A nanobody against bacterial ribosomal-protein-alanine N-acetyltransferase

Our starting design is a nanobody that lies across a largely helical face of bacterial ribosomal-protein-alanine N-acetyltransferase. Its structures and changes in binding all come from computer prediction, and none has been measured.

The target sequence: MGYKLDKDEIKNGYTTEAVKRGIDIIFNDFKLHRIEANIMPKNKPSLKVVEKLGFYNEGIAYKYLKINGKWEDHIHMVLLNDKV

The starting nanobody: QVQLQESGGGLVQAGGSLRLSCAASGRIDDSYIMGWFRKAPGKEREFVAAILYAINTTYYADSVKGRFAFSRDNAKNTVYLQMNSLKPEDTAVYYCVAVHVFLAYRSNNGEYYYWGQGTQVTVSS

The predicted pose of the binder on its target:
């Protein structure tokens, strides 16, 4: 229990930083204006990561992707690059 | 250290399709962006498509949106670029790139940008 909780917390911090650095590359090196993350509502860890990084909710795509044989809703989370 | 090998290029008529593959020899995890750039004669190298592994989200240059689709196969440590509705303007050498997001910004010389050798795509009219 404790070992797994510590790994999960470390993984979440690592994931947030990886996304942050990835966004910097995408905006600054690739010069893109917009990043979308399409996240299932039940995927709370991913939602927390992008919310921490300033993504905003643009809506829900109902039955957006088929995952394990089931069409799953996704939340459209968006971050804009005002510098391009 | 990551080594990349592209394949799947070739000659195709306008309107046709090709699928490029890029196999990686090193471990590719959530710390990476995998992407495709292209270089046509007389033009600067330009971004085509990329995936940010940490959130499994793909990005495209405007010139290829709706025609190109990026995907990955983690079991084979491989990414793909499906290119449909090809135009003569898509003629270029296509390069696979892997970027380690944490290390690439610690170095001024681009040492954590890993490039493949390139694969030629030629679209005849």
């Amino acid at each position: 229990m404790g070992y797994k909780l510590d790994k999960d917390e470390i993984k979440n911090g690592y994931t947030t930083e990886a996304v942050k650095r990835g966004i910097d590359i995408i905006f600054n090196d690739f010069k893109l204006h917009r990043i979308e993350a399409n996240i299932m509502p039940k995927n709370k860890p991913s939602l927390k990561v992008v919310e921490k990084l300033g993504f905003y909710n643009e809506g829900i795509a109902y039955k957006y992707l088929k995952i394990n044989g089931k069409w799953e809703d996704h939340i459209h989370m968006v971050l804009l690059n005002d510098k391009v | 250290q990551v080594q990349l090998q592209e394949s799947g290029g070739g000659l195709v008529q306008a309107g046709g399709s090709l699928r490029l593959s890029c196999a990686a020899s090193g471990r590719i995890d959530d710390s990476y962006i995998m992407g495709w750039f292209r270089k046509a004669p007389g033009k600067e190298r330009e971004f085509v498509a990329a995936i940010l592994y940490a959130i499994n989200t793909t990005y495209y240059a405007d010139s290829v949106k709706g025609r190109f689709a990026f995907s990955r196969d983690n079991a084979k440590n491989t990414v793909y670029l499906q290119m449909n509705s090809l135009k003569p303007e898509d003629t270029a050498v296509y390069y696979c790139v892997a970027v380690h997001v944490f290390l690439a910004y610690r170095s001024n010389n681009g040492e954590y940008y890993y490039w493949g050798q390139g694969t030629q795509v030629t679209v005849s009219s």

Numbering runs sequentially along each chain, without an antibody scheme. The binder's Ile33 in CDR1, framework Phe37 and Phe47, and Ala50 in CDR2 gather around the target's Phe30. Elsewhere in CDR2, Leu52, Ile55, Thr57 and Tyr59 meet a greasy surface that includes target Val19, Ile26, Leu32 and Ala37. In CDR3, Val101, Phe102 and Tyr105 follow the target helix from Tyr14 to Ile25. Hydrogen bonds join binder Ser31 to target Tyr14 and binder Tyr113 to target Asp29. Every mutation we discuss is in the binder, and each design is compared with the baseline, the best one so far.

We begin with I33L/N56S/T57G, which is predicted to leave binding about the same. Leu33 keeps target Ile26 and Phe30 but lets go of Gly22 and Ile25. Gly57 gives up target Ala37, and Ser56 only grazes Asn43. Meanwhile, binder Lys65 forms a salt bridge with target Glu36 but also approaches the like charge of Arg34. These changes may offset one another, and the baseline stays.

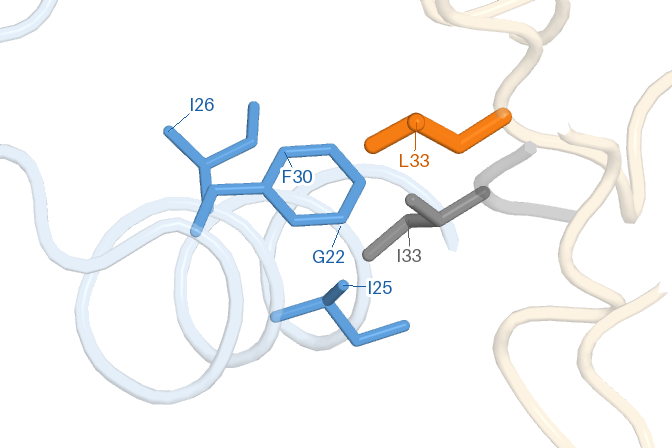
I33L beside target Gly22, Ile25, Ile26 and Phe30, with the old side chain gray, the new one orange and the target blue. Dashes in these pictures mark polar contacts in a single prediction; some don't hold up in repeat predictions, and the text doesn't count them.

S31G is predicted to weaken binding. Glycine removes the hydroxyl that bonded to target Tyr14 and makes CDR1 more flexible. Either could matter in this design, but the model finds no reliable placement for the binder, so we cannot tell.

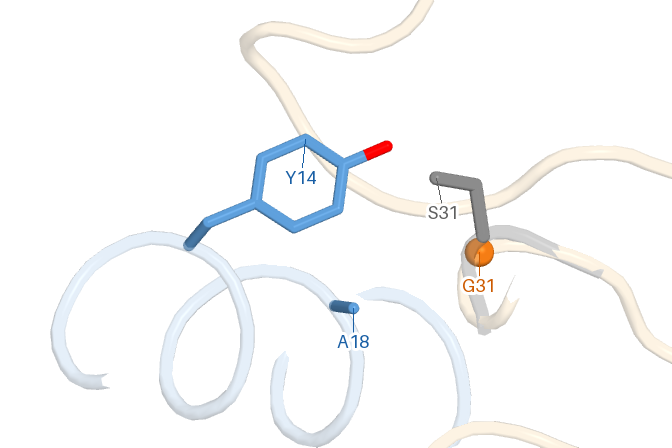
S31G laid onto the earlier design's pose, near target Tyr14 and Ala18.

With I33K, we expect a weaker binder. Isoleucine sat against target Gly22, Ile25, Ile26 and Phe30, none of which offers a partner for a positive charge. The binding geometry becomes uncertain, plausibly because burying lysine there is costly.

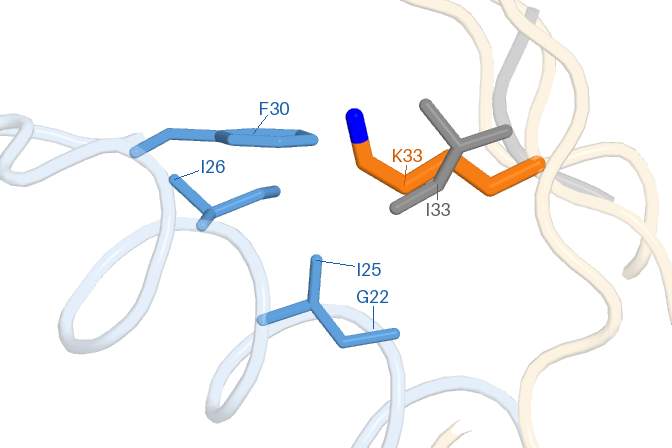
I33K with target Gly22, Ile25, Ile26 and Phe30.

D30E/I55R/Y113W is predicted to destabilize the complex, and no dependable arrangement emerges. Binder Asp30 only brushed target Ala18. Arg55 puts a charge where isoleucine met target Val19, and Trp113 lacks the hydroxyl that can bond to target Asp29. Both are suspects, but we cannot separate them.

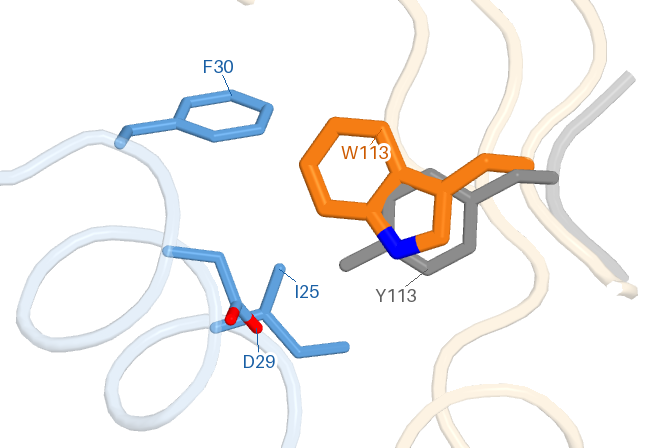
Y113W near target Ile25, Asp29 and Phe30.

For Y105E, the prediction is essentially unchanged binding. Tyrosine rested against target Asp24, whereas glutamate lies along Arg21 and forms a salt bridge with it. Binder Ala50 also loses touch with target Phe30. An exposed salt bridge competes with water, which may explain why it earns nothing overall.

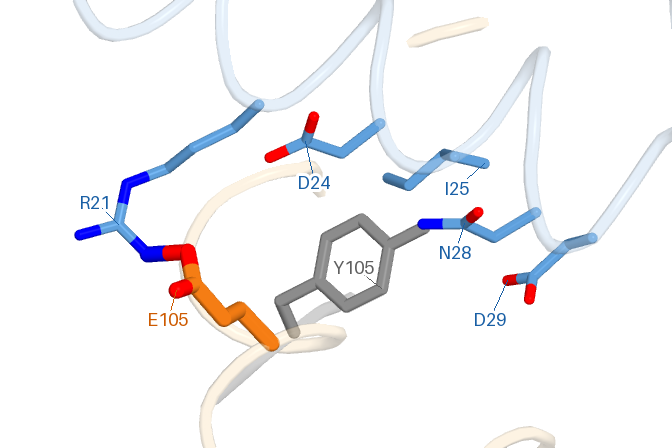
Y105E with target Arg21, Asp24 and their neighbors.

S31L brings a predicted loss. Leucine cannot reproduce serine's hydrogen bond to target Tyr14, and it needs more room. Crowding is a reasonable guess, although the complex is too poorly defined to show it.

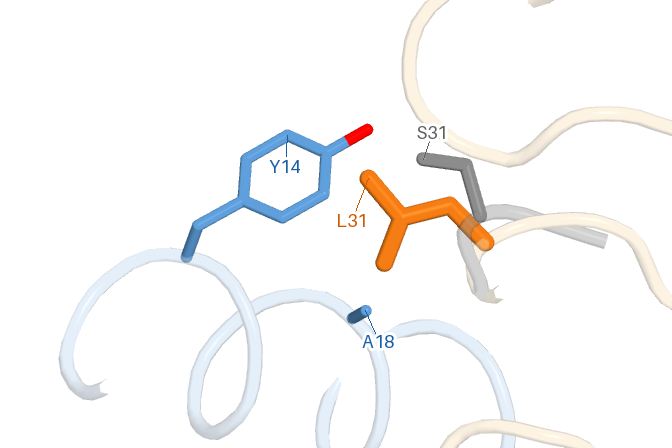
S31L laid onto the earlier design's pose, beside target Tyr14 and Ala18.

N109S is predicted to bind about as well as the baseline. Neither side chain at this CDR3 position makes lasting contact with the target, so exchanging one small polar group for another seems to matter little.

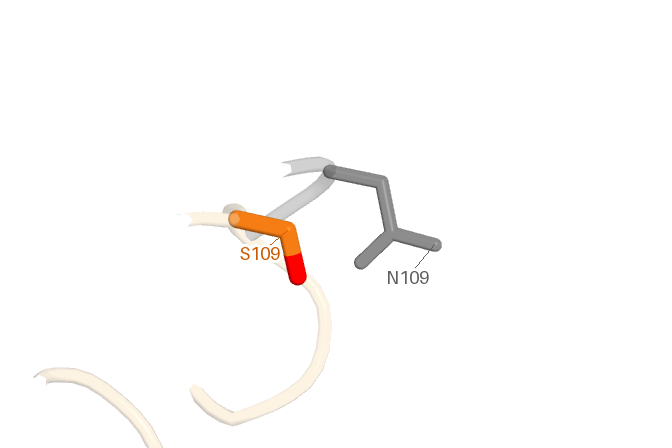
N109S, with no target residue close enough to draw.

F102R also has little predicted effect on binding. The phenylalanine ring covered target Tyr14, Glu17, Ala18 and Arg21, while arginine keeps only Tyr14. Those extra ring contacts apparently contribute less than their extent suggests. We are still working from the starting design.

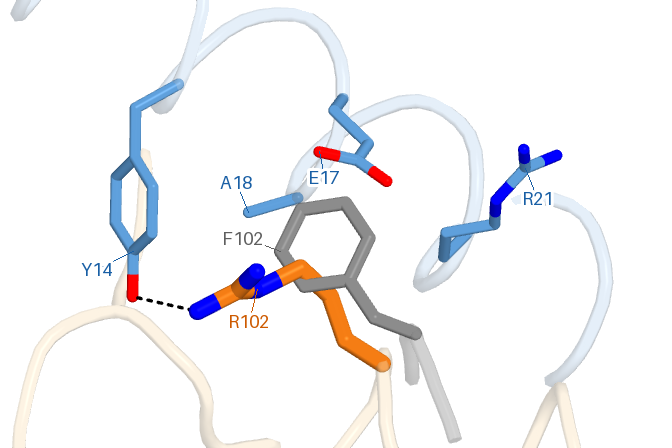
F102R against target Tyr14, Glu17, Ala18 and Arg21.

Y112G is predicted to strengthen binding. Neither tyrosine nor glycine here has a steady contact with the target, but binder Val99 now reaches target Ile25. The effect is probably indirect: removing the ring may let CDR3 settle differently against the helix. This design becomes the baseline.

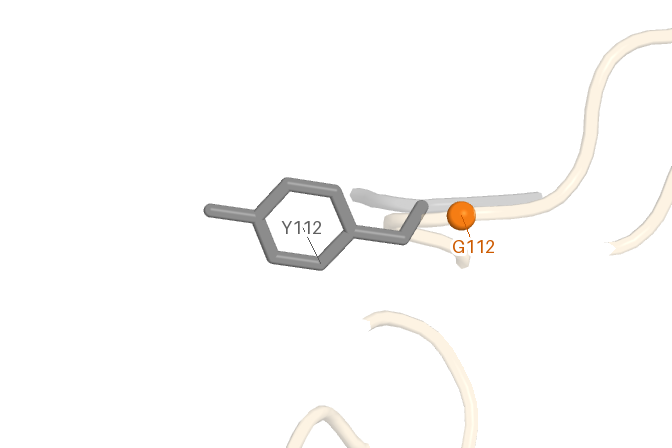
Y112G, with no target residue near enough to show.

F102W/Y105K/Y113Q is predicted to bind worse. Trp102 retains the phenylalanine's contacts and adds a hydrogen bond to target Tyr14. However, Lys105 loses the tyrosine's contacts with target Arg21 and Asp24, Gln113 loses the bond to target Asp29, and binder Val101 slips off Gly22. These losses may outweigh the new bond, though no single mutation can be blamed.

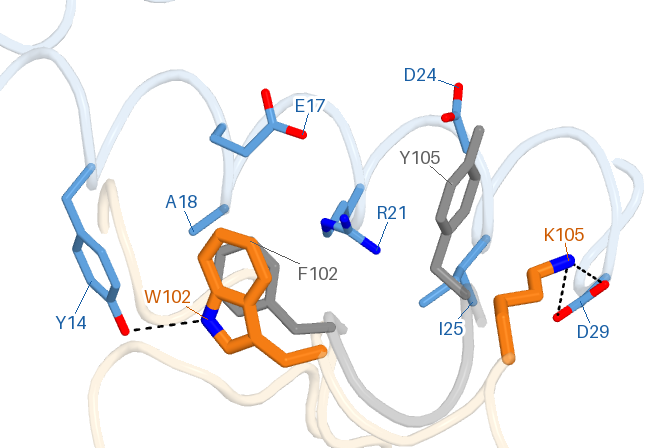
F102W/Y105K along the target helix, including Tyr14, Arg21 and Asp24.

V99L/F102L/R106P is expected to be a weaker binder, and the model cannot settle on how it docks. Leu99 enlarges the side chain that met target Ile25, and Leu102 replaces the ring beside Tyr14. Binder Arg106 had no persistent contact, but proline restricts the backbone and could reshape CDR3. The cause remains open.

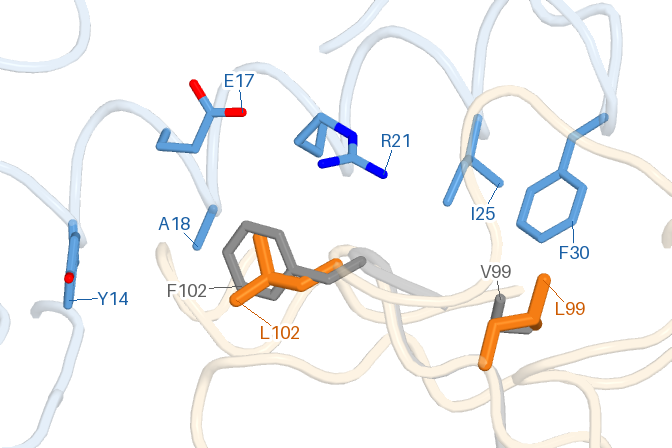
F102L/V99L near target Tyr14, Ala18, Ile25 and Phe30.

A50Y gives a large predicted gain. Alanine reached only target Phe30, while tyrosine spans Ile26, Phe30 and Leu32. Its ring appears to fill hydrophobic space that a methyl group left empty. The neighbors adjust: binder Thr57 bonds to the backbone of target Glu36, and Tyr113 rests against target Asp29, while Leu52 leaves Val19 and Tyr59 leaves Ile26 and Ile35. We carry Tyr50 forward with Gly112.

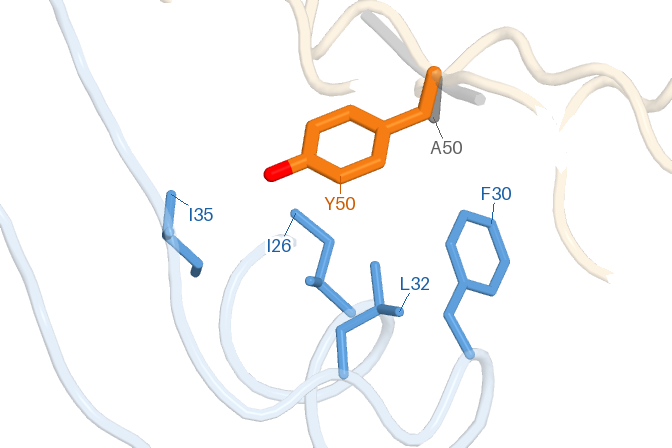
A50Y among target Ile26, Phe30, Leu32 and Ile35.

I55W is predicted to weaken binding sharply. Isoleucine touched target Val19, and tryptophan extends to the target's Ala37, Val50 and Phe55 as well. Binder Leu52 regains Val19, but Thr57 loses both its backbone bond to Glu36 and its contact with Ala37. The bulky ring probably displaces CDR2 from the target strand, so more contact need not mean a better fit.

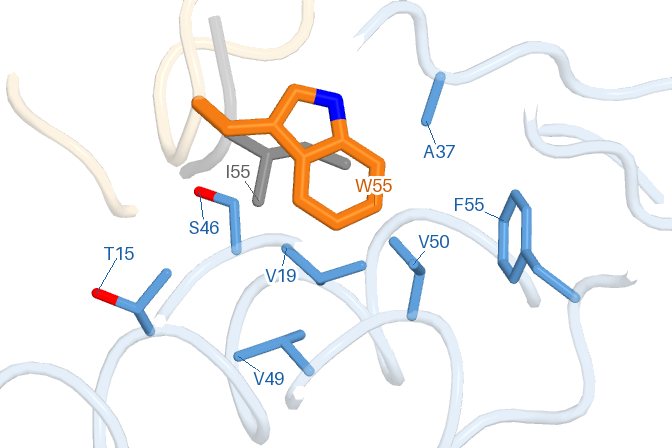
I55W with target Val19, Ala37, Val50 and Phe55.

We return to S31G on the current baseline, and this time predicted binding holds roughly level. The hydrogen bond to target Tyr14 disappears, glycine skims Tyr14 and Ala18, and binder Ile55 picks up target Val50. Perhaps the improved interface depends less on serine than the starting one did. We keep the baseline.

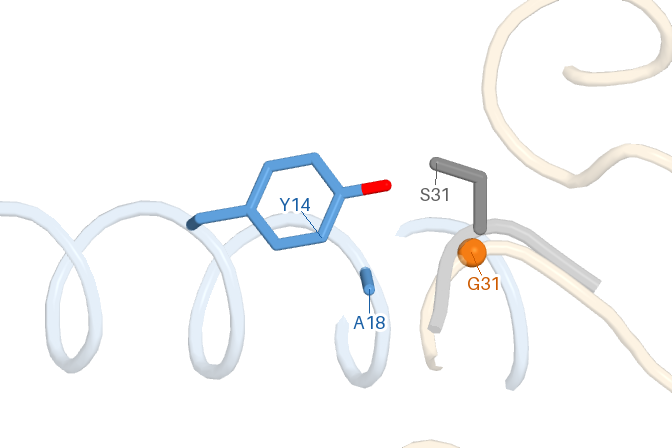
S31G beside target Tyr14 and Ala18.

S31F is predicted to destabilize the complex severely. Phenylalanine trades the hydrogen bond for nonpolar contact with target Tyr14 and Ala18. Since glycine just gave up that bond at little cost, bulk is the likelier problem, which also fits the earlier leucine result.

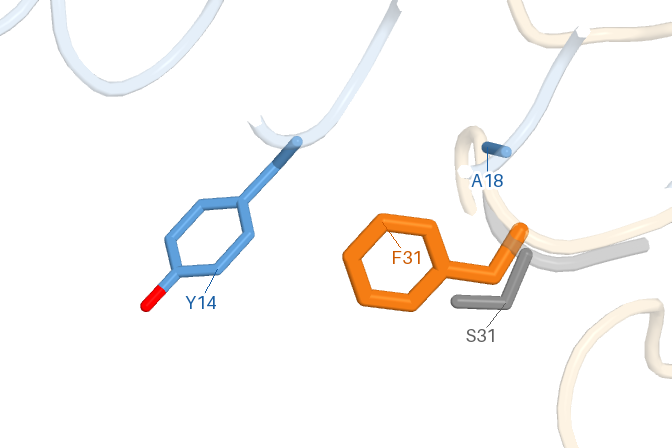
S31F against target Tyr14 and Ala18.

D29G leaves predicted binding much as it was. The binder's Asp29 made only glancing contact with target Tyr14, and glycine makes none that persists. Binder Ser31 loses its hydrogen bond too, again suggesting that this baseline can spare it. The mutation is not kept.

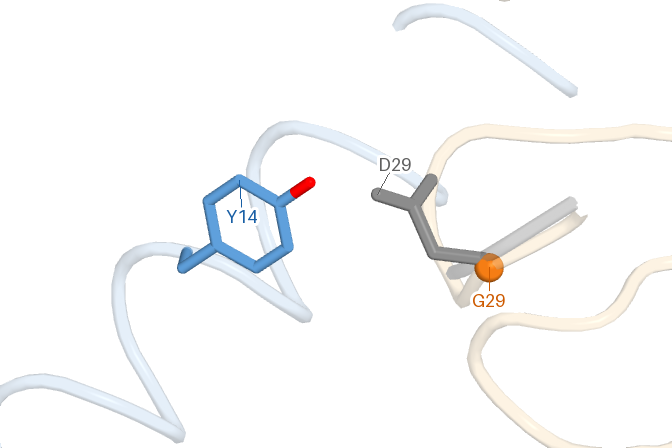
D29G near target Tyr14.

T57S/H100N/N109S is expected to be a stronger binder. Ser57 keeps the backbone bond to target Glu36 while shedding threonine's contact with Ala37. Positions 100 and 109 have no stable target contact before or after. The binder also loses the Ser31 bond to Tyr14 and the Tyr59 contact with Leu32, so the contacts do not explain the gain. N109S alone was neutral on an earlier baseline, but here the credit belongs to the set, and all three go forward.

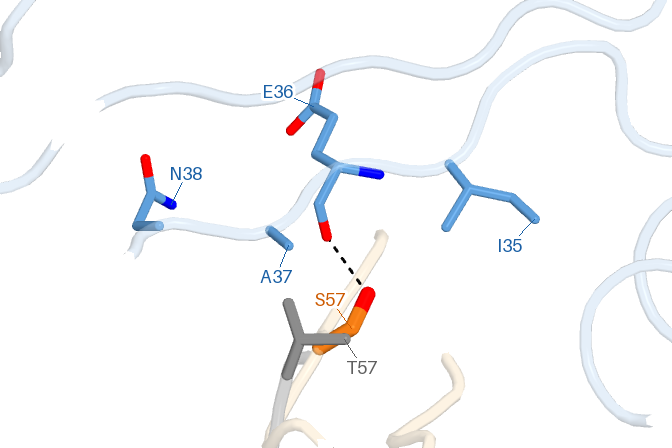
T57S beside target Ile35, Glu36, Ala37 and Asn38.

Y50W produces a large predicted loss. Tryptophan meets the same target residues as tyrosine: Ile26, Phe30 and Leu32. Around it, binder Ser57 gains Ala37 and Tyr59 gains Leu32, but Tyr59 leaves Arg34 and Glu36, and Tyr113 no longer rests against target Asp29. The larger ring seems to push its neighbors out of place, and the missing hydroxyl may matter too.

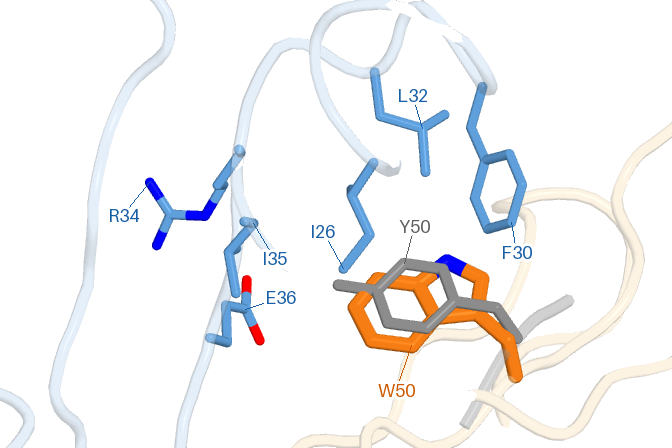
Y50W with target Ile26, Phe30, Leu32, Arg34 and Glu36.

Y50A/S57L/F102L is predicted to bind far worse. Ala50 scarcely reaches target Phe30. Leu57 touches Ala37 but loses the backbone bond to Glu36, and Leu102 keeps only Tyr14 and Glu17. Binder Tyr59 shifts from Arg34 and Glu36 to Ile26, which Ile33 no longer touches. Given the earlier gain from A50Y, reversing it is a likely contributor, though the other mutations may add to the loss.

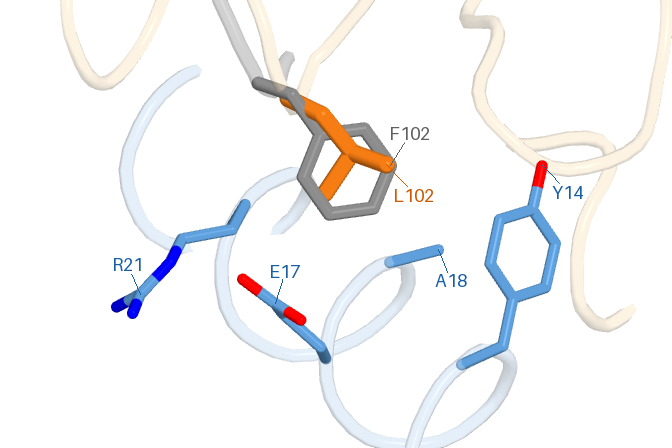
F102L beside target Tyr14, Glu17, Ala18 and Arg21.

The best design overall therefore carries A50Y/T57S/H100N/N109S/Y112G. It is predicted to bind far better than the start, with a confidently modelled interface.

Its sequence: QVQLQESGGGLVQAGGSLRLSCAASGRIDDSYIMGWFRKAPGKEREFVAYILYAINSTYYADSVKGRFAFSRDNAKNTVYLQMNSLKPEDTAVYYCVAVNVFLAYRSNSGEGYYWGQGTQVTVSS

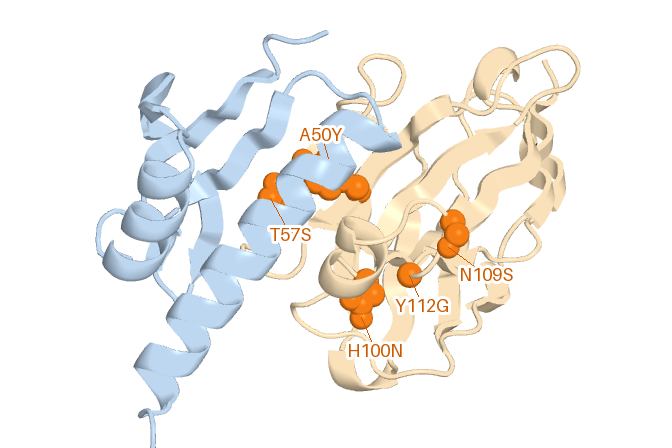
The whole final complex, with the target pale blue, the binder pale orange and side chains that differ from the start as orange spheres.

So what does this target want? The predictions favor a closely fitted hydrophobic cover over its Ile25, Ile26, Phe30 and Leu32, supplied by binder Ile33, Phe37, Phe47, Tyr50 and Val99. Position 50 is the clearest lesson: tyrosine is strongly preferred, with alanine apparently too small and tryptophan too large. Position 33 favors an aliphatic side chain over lysine. Beside this core, the favored design has Leu52 and Ile55 against target Val19, a small hydroxyl side chain at 57 bonding to the Glu36 backbone, and Tyr59 against Arg34 and Glu36.

Along the target helix, it retains binder Val101, Phe102 and Tyr105, with Tyr113 bonding to target Asp29. Arginine at 102 and glutamate at 105 were each tolerated on the starting design, while glycine at 112 is favored without touching the target. The predictions argue against bulk at binder position 31, tryptophan at 50 or 55, and a charge buried in the hydrophobic patch. Above all, they favor side chains that fill the available space while leaving their neighbors' useful contacts intact.